A nanobody against a Chloroflexota BON domain-containing protein

The surface covered by the nanobody was a patch of β-strands, bordered by a short helical stretch and by loops that included a charged C-terminal tail. It belonged to a BON domain-containing protein from Chloroflexota, and the sequence used may represent a single domain. No binding measurements entered this work; every structure and outcome was a prediction.

Target sequence: MEGNDLSLAGGARSFEIHVRGHLNSKWSDWLGGLEMKLLDGGEMVLCGPIVDQAALIGVLNKLNRLNLTLISVNEVKEED

Starting nanobody: QVQLVESGGGLVQAGGSLRLSCAASGSGLNRFPAGWYRQAPGKQRELVATINSAGVTRYADSVKGRFTISRDNAKNTVYLQMNSLKPEDTAVYYCRHFNYRDGRVYGYWGQGTQVTVSS

Predicted starting complex, target first:
């Protein structure tokens, strides 16, 4: 199974990060180019590839510095 | 349901160019990031380029200056322009899209398109 599982092969993991708060799109580049989808109720989801755990922590630290409330962090679900 | 169809791969001589396309179809396709990955035989799949809905792009160091990612939102299509191709660019190229539904982000892979660069 190892080596042939395309979902594991690249080591490039993608994450969704759910926060309370909105940012306009000008912050996208500073946040590593992640997609930012604005939700009803003043919430937002960020998603995209994050190369490793240090990069993930870096994004979370930036969100915290912008006073966004972290709701959840999950690895993106794969669809067939 | 999201379906991704890659096209534009093929055999090309070193120094040549190819343009890959990835057309996305299905429900809920709105304002989501896209990217291209590649996997050479015996190697792990690696990120090549990404573009988000704001137009911010990122590239692997090995392709900077040679590859350009772009998108046409009206057609739900993402492109990878590959110039100055080298034999080491030989790989299966996969596009990746994301979709938001039911409170979660879902990721999708295309089936891949082969790019072979001969010397």
């Amino acid at each position: 199974m190892e080596g042939n599982d395309l979902s594991l092969a690249g080591g490039a993991r993608s994450f969704e990060i759910h926060v309370r708060g909105h940012l306009n799109s000008k912050w996208s580049d500073w946040l590593g180019g992640l997609e930012m989808k604005l939700l009803d109720g003043g919430e937002m989801v960020l998603c995209g590839p994050i190369v490793d755990q240090a990069a993930l922590i870096g994004v979370l630290n930036k969100l915290n510095r912008l006073n966004l409330t972290l709701i959840s962090v999950n690895e993106v679900k794969e669809e067939d | 349901q999201v379906q991704l169809v890659e096209s534009g791969g093929g055999l090309v001589q070193a120094g040549g160019s190819l343009r890959l396309s990835c057309a996305a179809s299905g429900s809920g396709l709105n304002r989501f990031p896209a990217g291209w990955y590649r996997q050479a035989p015996g190697k792990q799949r690696e990120l090549v380029a990404t573009i988000n809905s704001a137009g911010v792009t990122r590239y692997a160091d090995s392709v900077k200056g040679r590859f350009t990612i772009s998108r046409d939102n009206a057609k739900n299509t993402v492109y990878l322009q590959m110039n100055s191709l080298k034999p080491e660019d030989t790989a299966v190229y996969y596009c990746r899209h994301f979709n938001y539904r039911d409170g979660r982000v879902y990721g999708y892979w295309g089936q891949g398109t082969q790019v072979t660069v001969s010397s």

Residues were numbered sequentially along each chain, without an antibody numbering scheme. At the start, the binder's CDR2 lay near target S28, D29 and E35, while its CDR3 crossed the strands and ran along target K77 to E79. Each design introduced one or more swaps into the current lead, initially the starting nanobody, and was compared with it.

Following S53L/V56N, the binder was predicted to bind more weakly, and the pair was dropped. Leucine at 53 kept the backbone hydrogen bond to target E35 but could not replace the one made by the serine hydroxyl. N56 only grazed target D29, against which valine had packed, and binder R58 lost its salt bridge to that aspartate.

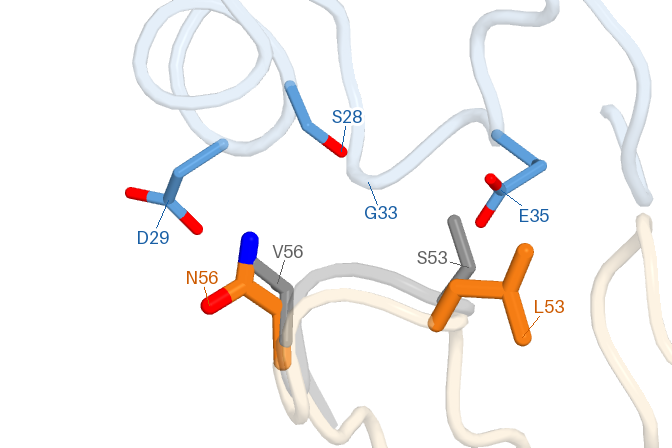
V56N and S53L near target S28, D29, G33 and E35, with old side chains in gray, new ones in orange and target residues in blue. These views use one predicted model apiece and draw its polar contacts as dashes; a bond that most other predictions lack is treated as absent in the text.

R58Y/V105L/G107N was classed as strongly affinity-lowering in the prediction and was discarded. Binder R58 had paired with target D29, V105 had rested on the strands, and G107 had formed backbone hydrogen bonds with target K77 and E79. The variant could not be placed reliably on the target, so the cause could not be traced.

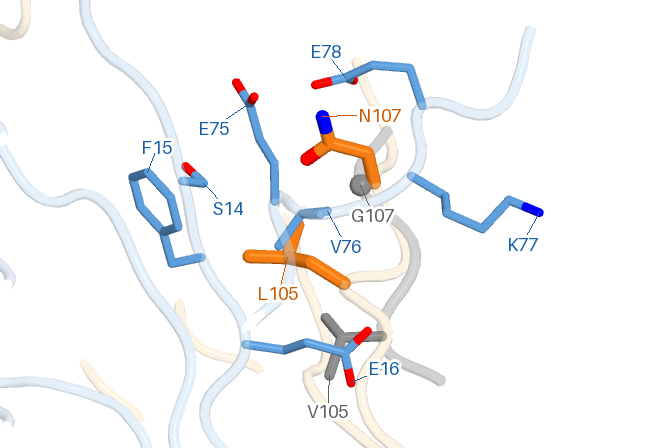
V105L and G107N laid onto the earlier design's pose, near target E16, V76, K77 and E78.

V105F was evaluated next, and the computed effect on binding was favorable. Valine had touched target E16, C47 and V76. Phenylalanine reached across target E35, K37, V45 and C47, while its backbone hydrogen-bonded to E16. The ring probably covered more of the nonpolar surface offered by valine, cysteine and the stems of the charged side chains. The gain came despite the loss of the salt bridge between binder R58 and target D29, and this design became the current lead.

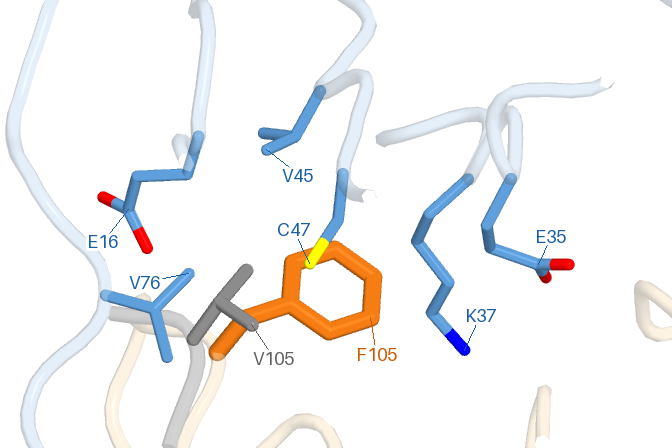
V105F among target E16, E35, K37, V45, C47 and V76.

Against that lead, T50I/A54Y/R58Q was predicted to give a better binder, and all three swaps were carried forward. Alanine at 54 had scarcely reached target S25, whereas tyrosine packed against S25 and M36 and hydrogen-bonded to the M36 backbone. I50 lay on target P49 as threonine had, and Q58 gave up arginine's hydrogen bond to the target G32 backbone. The tyrosine was the most plausible source of the gain, although it was not tested alone.

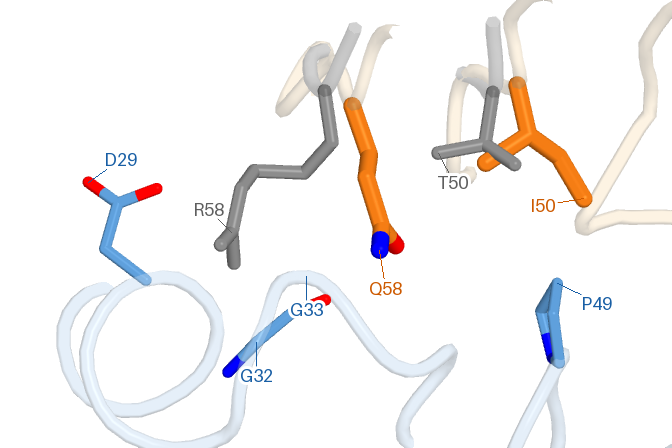
R58Q and T50I near target D29, G32, G33 and P49.

With V56Q/Q58W/F105Y, the binder was expected to engage the target less readily, and the lead stood. Q56 added hydrogen bonds to target S28 and D29, but binder N52 lost its own to target S28 and G33, and W58 found little to touch. Y105 no longer packed on target E35 or K37. The new polar contacts appeared to come at the expense of established ones.

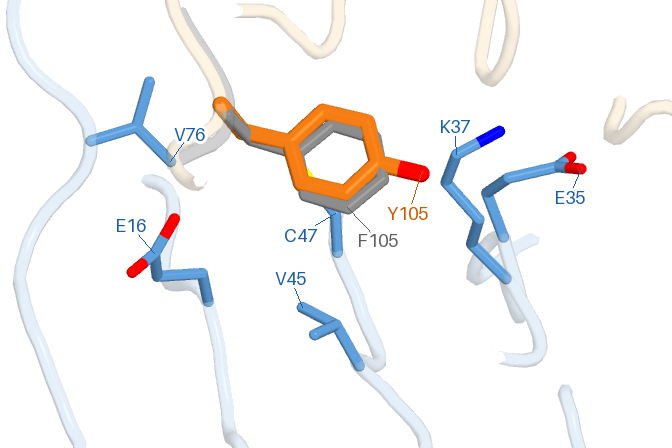
F105Y with target E16, E35, K37, V45, C47 and V76.

G28I/N30S, when placed in the current lead, shifted predicted binding favorably and was retained. Neither CDR1 position made a lasting contact with the target before or after, although binder Y54 gained packing against target S28. An indirect effect on loop shape was possible, but the contacts did not explain the improvement.

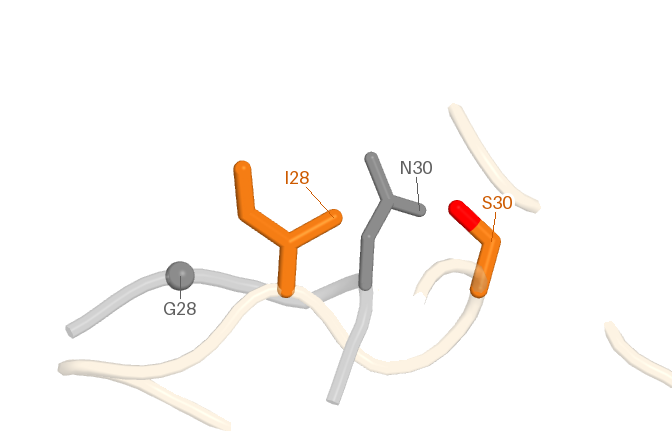
N30S and G28I, with no target residue close enough to be drawn.

After F98Y/F105S, modelled binding was much weaker, and the swaps were rejected. Y98 kept the packing of phenylalanine and added a hydrogen bond to target S14. S105 made new hydrogen bonds to target E16 and K77 but left E35, K37, V45 and C47 without the ring that had covered them. Extra hydrogen bonds seemed a poor exchange for that packing.

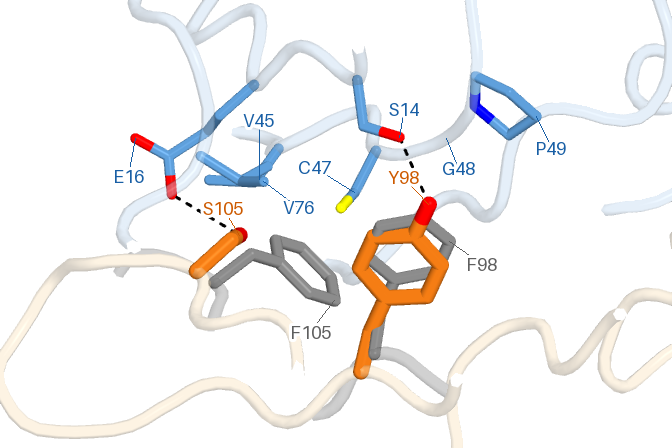
F105S and F98Y near target S14, E16, V45, C47 and V76.

Y106L was predicted to be roughly affinity-preserving and did not displace the lead. Leucine packed against target K77 and E79 as tyrosine had, suggesting that an aromatic ring was dispensable here. The salt bridge from binder R101 to target E79 disappeared at no evident cost.

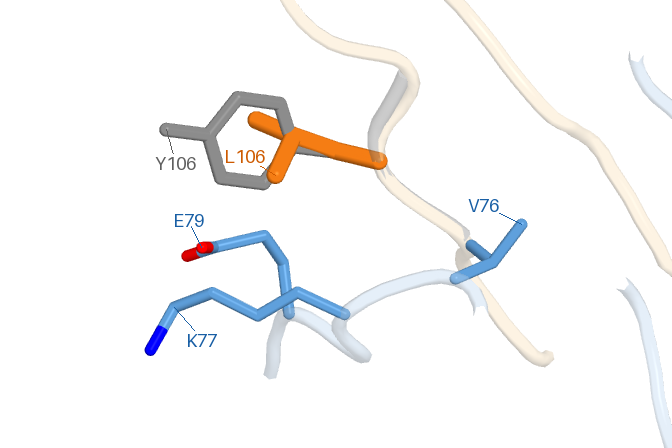
Y106L beside target V76, K77 and E79.

For R104D, the computed verdict was unfavorable, and arginine was kept. It had packed against target K77 despite their like charges. Aspartate formed a salt bridge with that lysine but brought a negative charge close to target E16. The swap apparently traded one repulsion for another while giving up the packing of a long side chain.

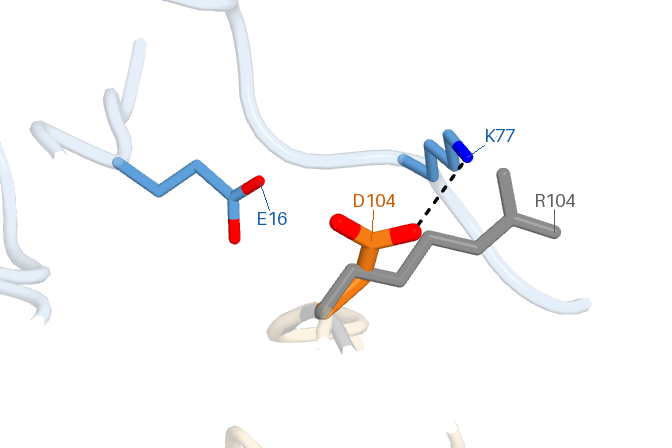
R104D between target E16 and K77.

Relative to the lead, R31Y/N52S/Y54R was predicted to be a far poorer binder and was set aside. Binder position 31 remained marginal to the interface. Serine at 52, shorter than asparagine, lost the hydrogen bonds to target S28 and the G33 and L34 backbone, while R54 lost tyrosine's hold on target S28 and M36 and only brushed S25. Much of the CDR2 contact was thus removed, though the two losses could not be weighed separately.

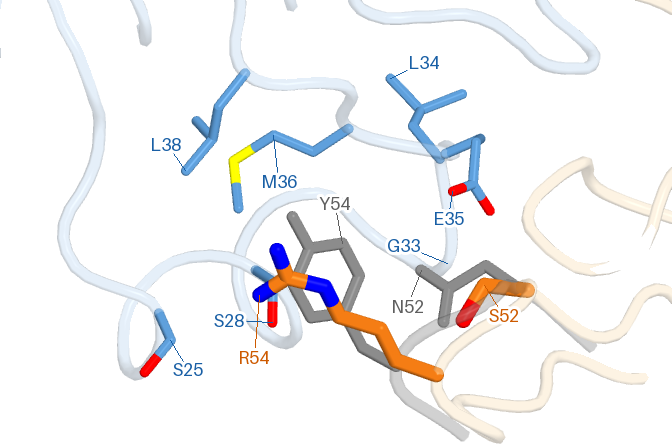
Y54R and N52S near target S25, S28, G33, L34 and M36.

Carrying V56R/R96K/Y106L, the binder was expected to bind far less readily, so the lead was unchanged. R56 gained a salt bridge to target D29 but lost valine's packing on S28 and G33. K96 kept the salt bridge to target E78 without arginine's hydrogen bond to S14, and L106 touched only target E79. Since Y106L alone had been tolerated, suspicion fell on the other swaps or on the combination.

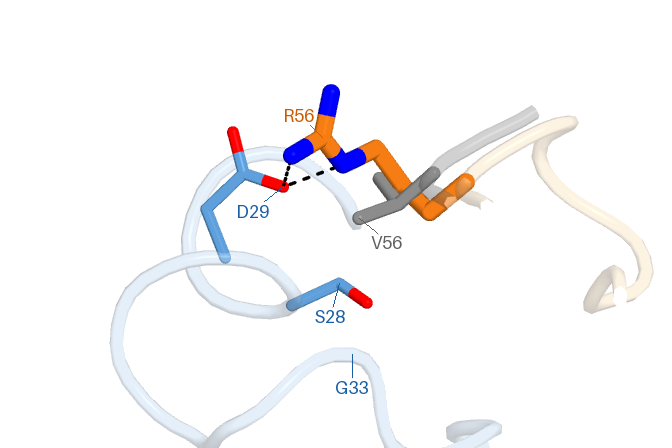
V56R near target S28, D29 and G33.

S53A/F105L shifted predicted binding sharply for the worse and was not adopted. It removed both the hydroxyl that bonded to target E35 and the ring that lay across the neighboring strands. No dependable model of the complex emerged, leaving the share of each swap unknown.

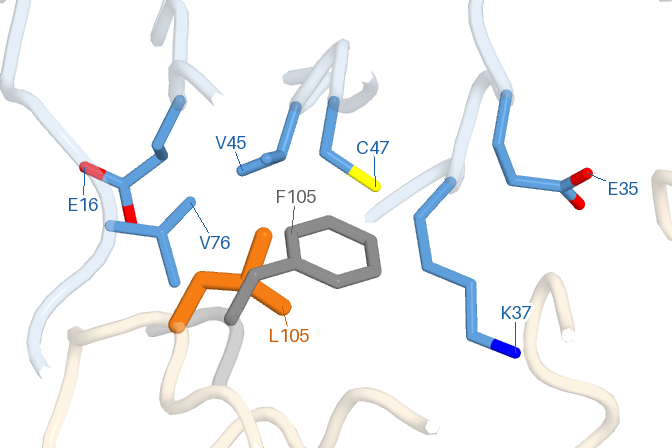
F105L with target E16, E35, K37, V45, C47 and V76.

Following P33L/F98Y/F105V, the binder was predicted to bind about as strongly as before, and the lead was retained. V105 returned to target E16, C47 and V76, and Y98 again hydrogen-bonded to target S14. L33 added a backbone hydrogen bond to target E35 and packing on C47, while binder F32 came to lie on target E35, K37 and C47. CDR1 may therefore have compensated by covering much of the surface vacated by F105. This design also suggested that F98Y was not the main liability in F98Y/F105S.

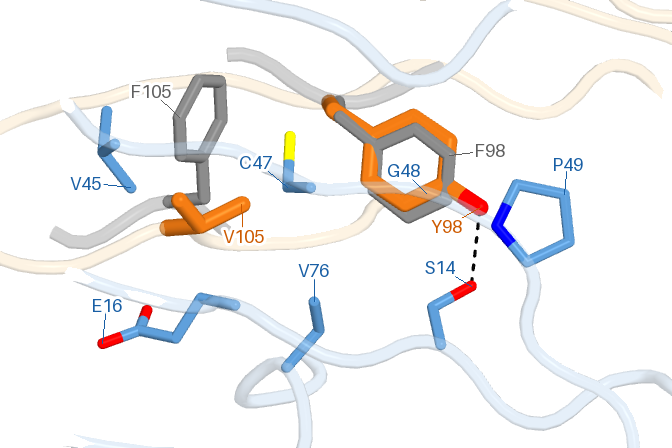
F105V and F98Y near target S14, E16, V45, C47 and V76.

N52L/Q58R was classed as affinity-lowering in the models and went no further. Leucine packed against target L34 and E35 but could not supply asparagine's side-chain hydrogen bonds. R58 touched target G33 without recovering its original salt bridge. Binder Y54 found new hydrogen bonds but left target M36, and binder V56 left target D29 and G33, suggesting that N52 helped to position its neighbors.

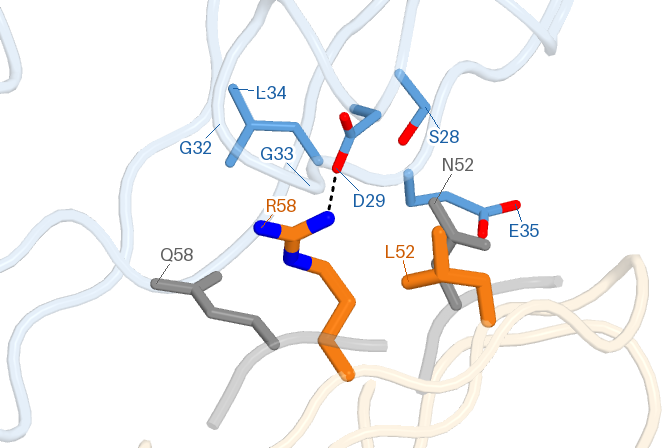
N52L and Q58R near target S28, D29, G33, L34 and E35.

On evaluation, Y54L/Y100N/F105V had a strongly unfavorable predicted effect and was abandoned. It removed the aromatic side chains that had covered target S25 and M36 from position 54, K37, L39 and V45 from position 100, and the central strands from position 105. The variant's placement was too uncertain for any new contacts to be interpreted.

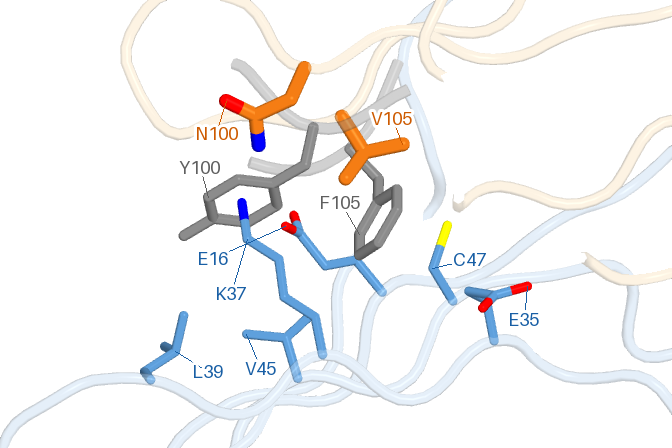
F105V and Y100N near target E35, K37, L39, V45 and C47.

Compared with the lead, G107D was predicted to give a poorer binder, and glycine stayed. Aspartate touched target V76 and bonded to the E78 backbone, keeping the backbone pairing with E79 but losing that with K77. Binder R96 also lost its salt bridge to target E78. An added acidic side chain probably disturbed the close fit against this largely acidic tail.

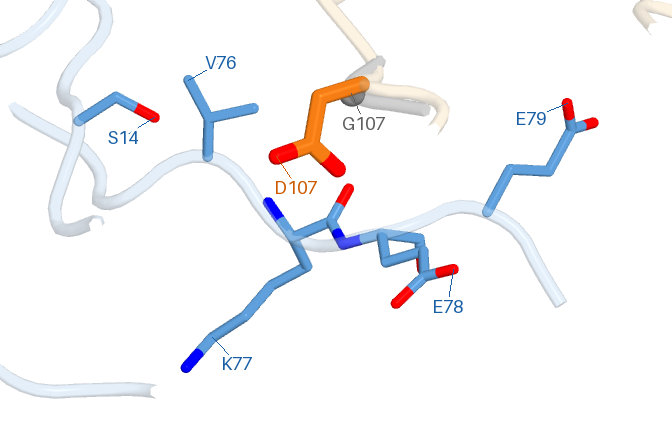
G107D beside target V76, K77, E78 and E79.

With S53Y, the binder was expected to bind much less readily, and the swap was rejected. The side-chain hydrogen bond to target E35 vanished, leaving the backbone one. Binder N52 also lost its bond to target L34, and binder Y54 its packing on target S28 and M36. As every replacement of S53 had featured in a weaker design, the site appeared to suit a small hydrogen-bond donor.

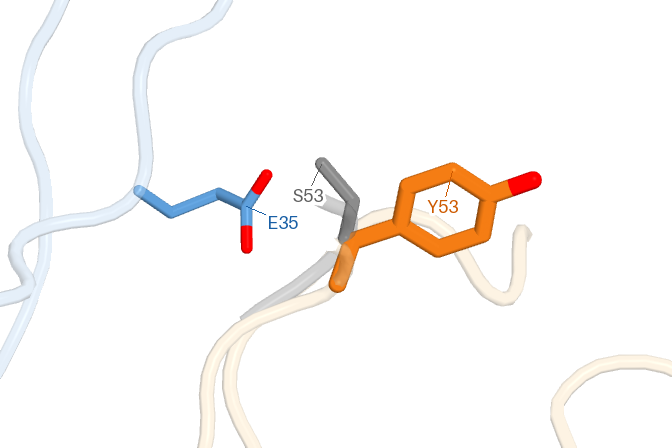
S53Y beside target E35.

Placed in the lead, F105I/G107A caused a large unfavorable shift in predicted binding and was not kept. I105 packed on target E16, V45, C47 and V76 but did not reach E35 or K37, and binder F98 and Y100 each lost some packing. A107 preserved the backbone bonds to target K77 and E79. The contacts pointed toward the missing ring, though a cost from the added methyl group could not be excluded.

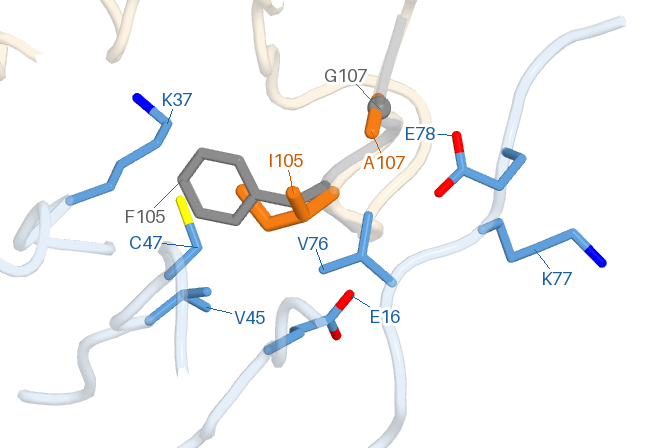
F105I and G107A near target E16, K37, V45, C47, V76 and K77.

After F98L/F105Y, modelled binding was weaker, and the lead again stood. L98 kept target S14 and C47 but lost V76. Y105 packed on target K37, V45 and C47 but, as before, missed E35. Both swaps thinned the coverage of the strands, and neither could be blamed alone.

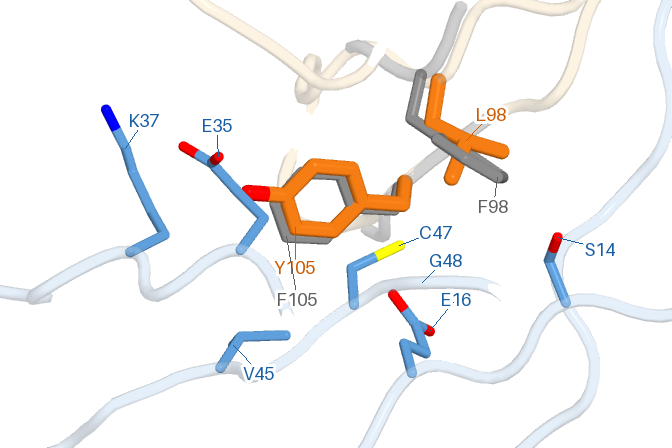
F105Y and F98L near target S14, E16, E35, K37, V45 and C47.

The best design overall combined G28I/N30S/T50I/A54Y/R58Q/V105F. It was predicted to bind far better than the starting nanobody, with a confidently modelled interface.

Final nanobody: QVQLVESGGGLVQAGGSLRLSCAASGSILSRFPAGWYRQAPGKQRELVAIINSYGVTQYADSVKGRFTISRDNAKNTVYLQMNSLKPEDTAVYYCRHFNYRDGRFYGYWGQGTQVTVSS

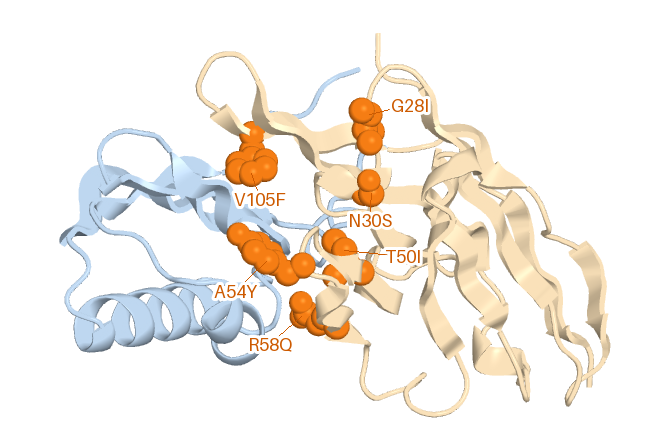
The final complex, with the target in pale blue, the binder in pale orange and side chains that differ from the start as orange spheres.

Taken together, the predictions favored aromatic coverage of the target's strands. Binder F105 over target E35, K37, V45 and C47 had the clearest support, flanked by F98 and Y100. Toward the helix, they favored N52 and a small S53 for hydrogen bonding, with Y54 against target S25 and M36 and a compact V56. Along the tail, they favored glycine at binder position 107 for backbone pairing, R96 opposite target E78 and arginine over aspartate at 104, while 106 accepted tyrosine or leucine. I28 and S30 were favored as a pair for reasons that remained unclear. The changes to avoid were bulk at 53, acidic residues at 104 or 107, loss of the N52 amide, and removal of the ring at 105 without other coverage of that surface. New hydrogen bonds and salt bridges were generally not predicted to repay the loss of established packing.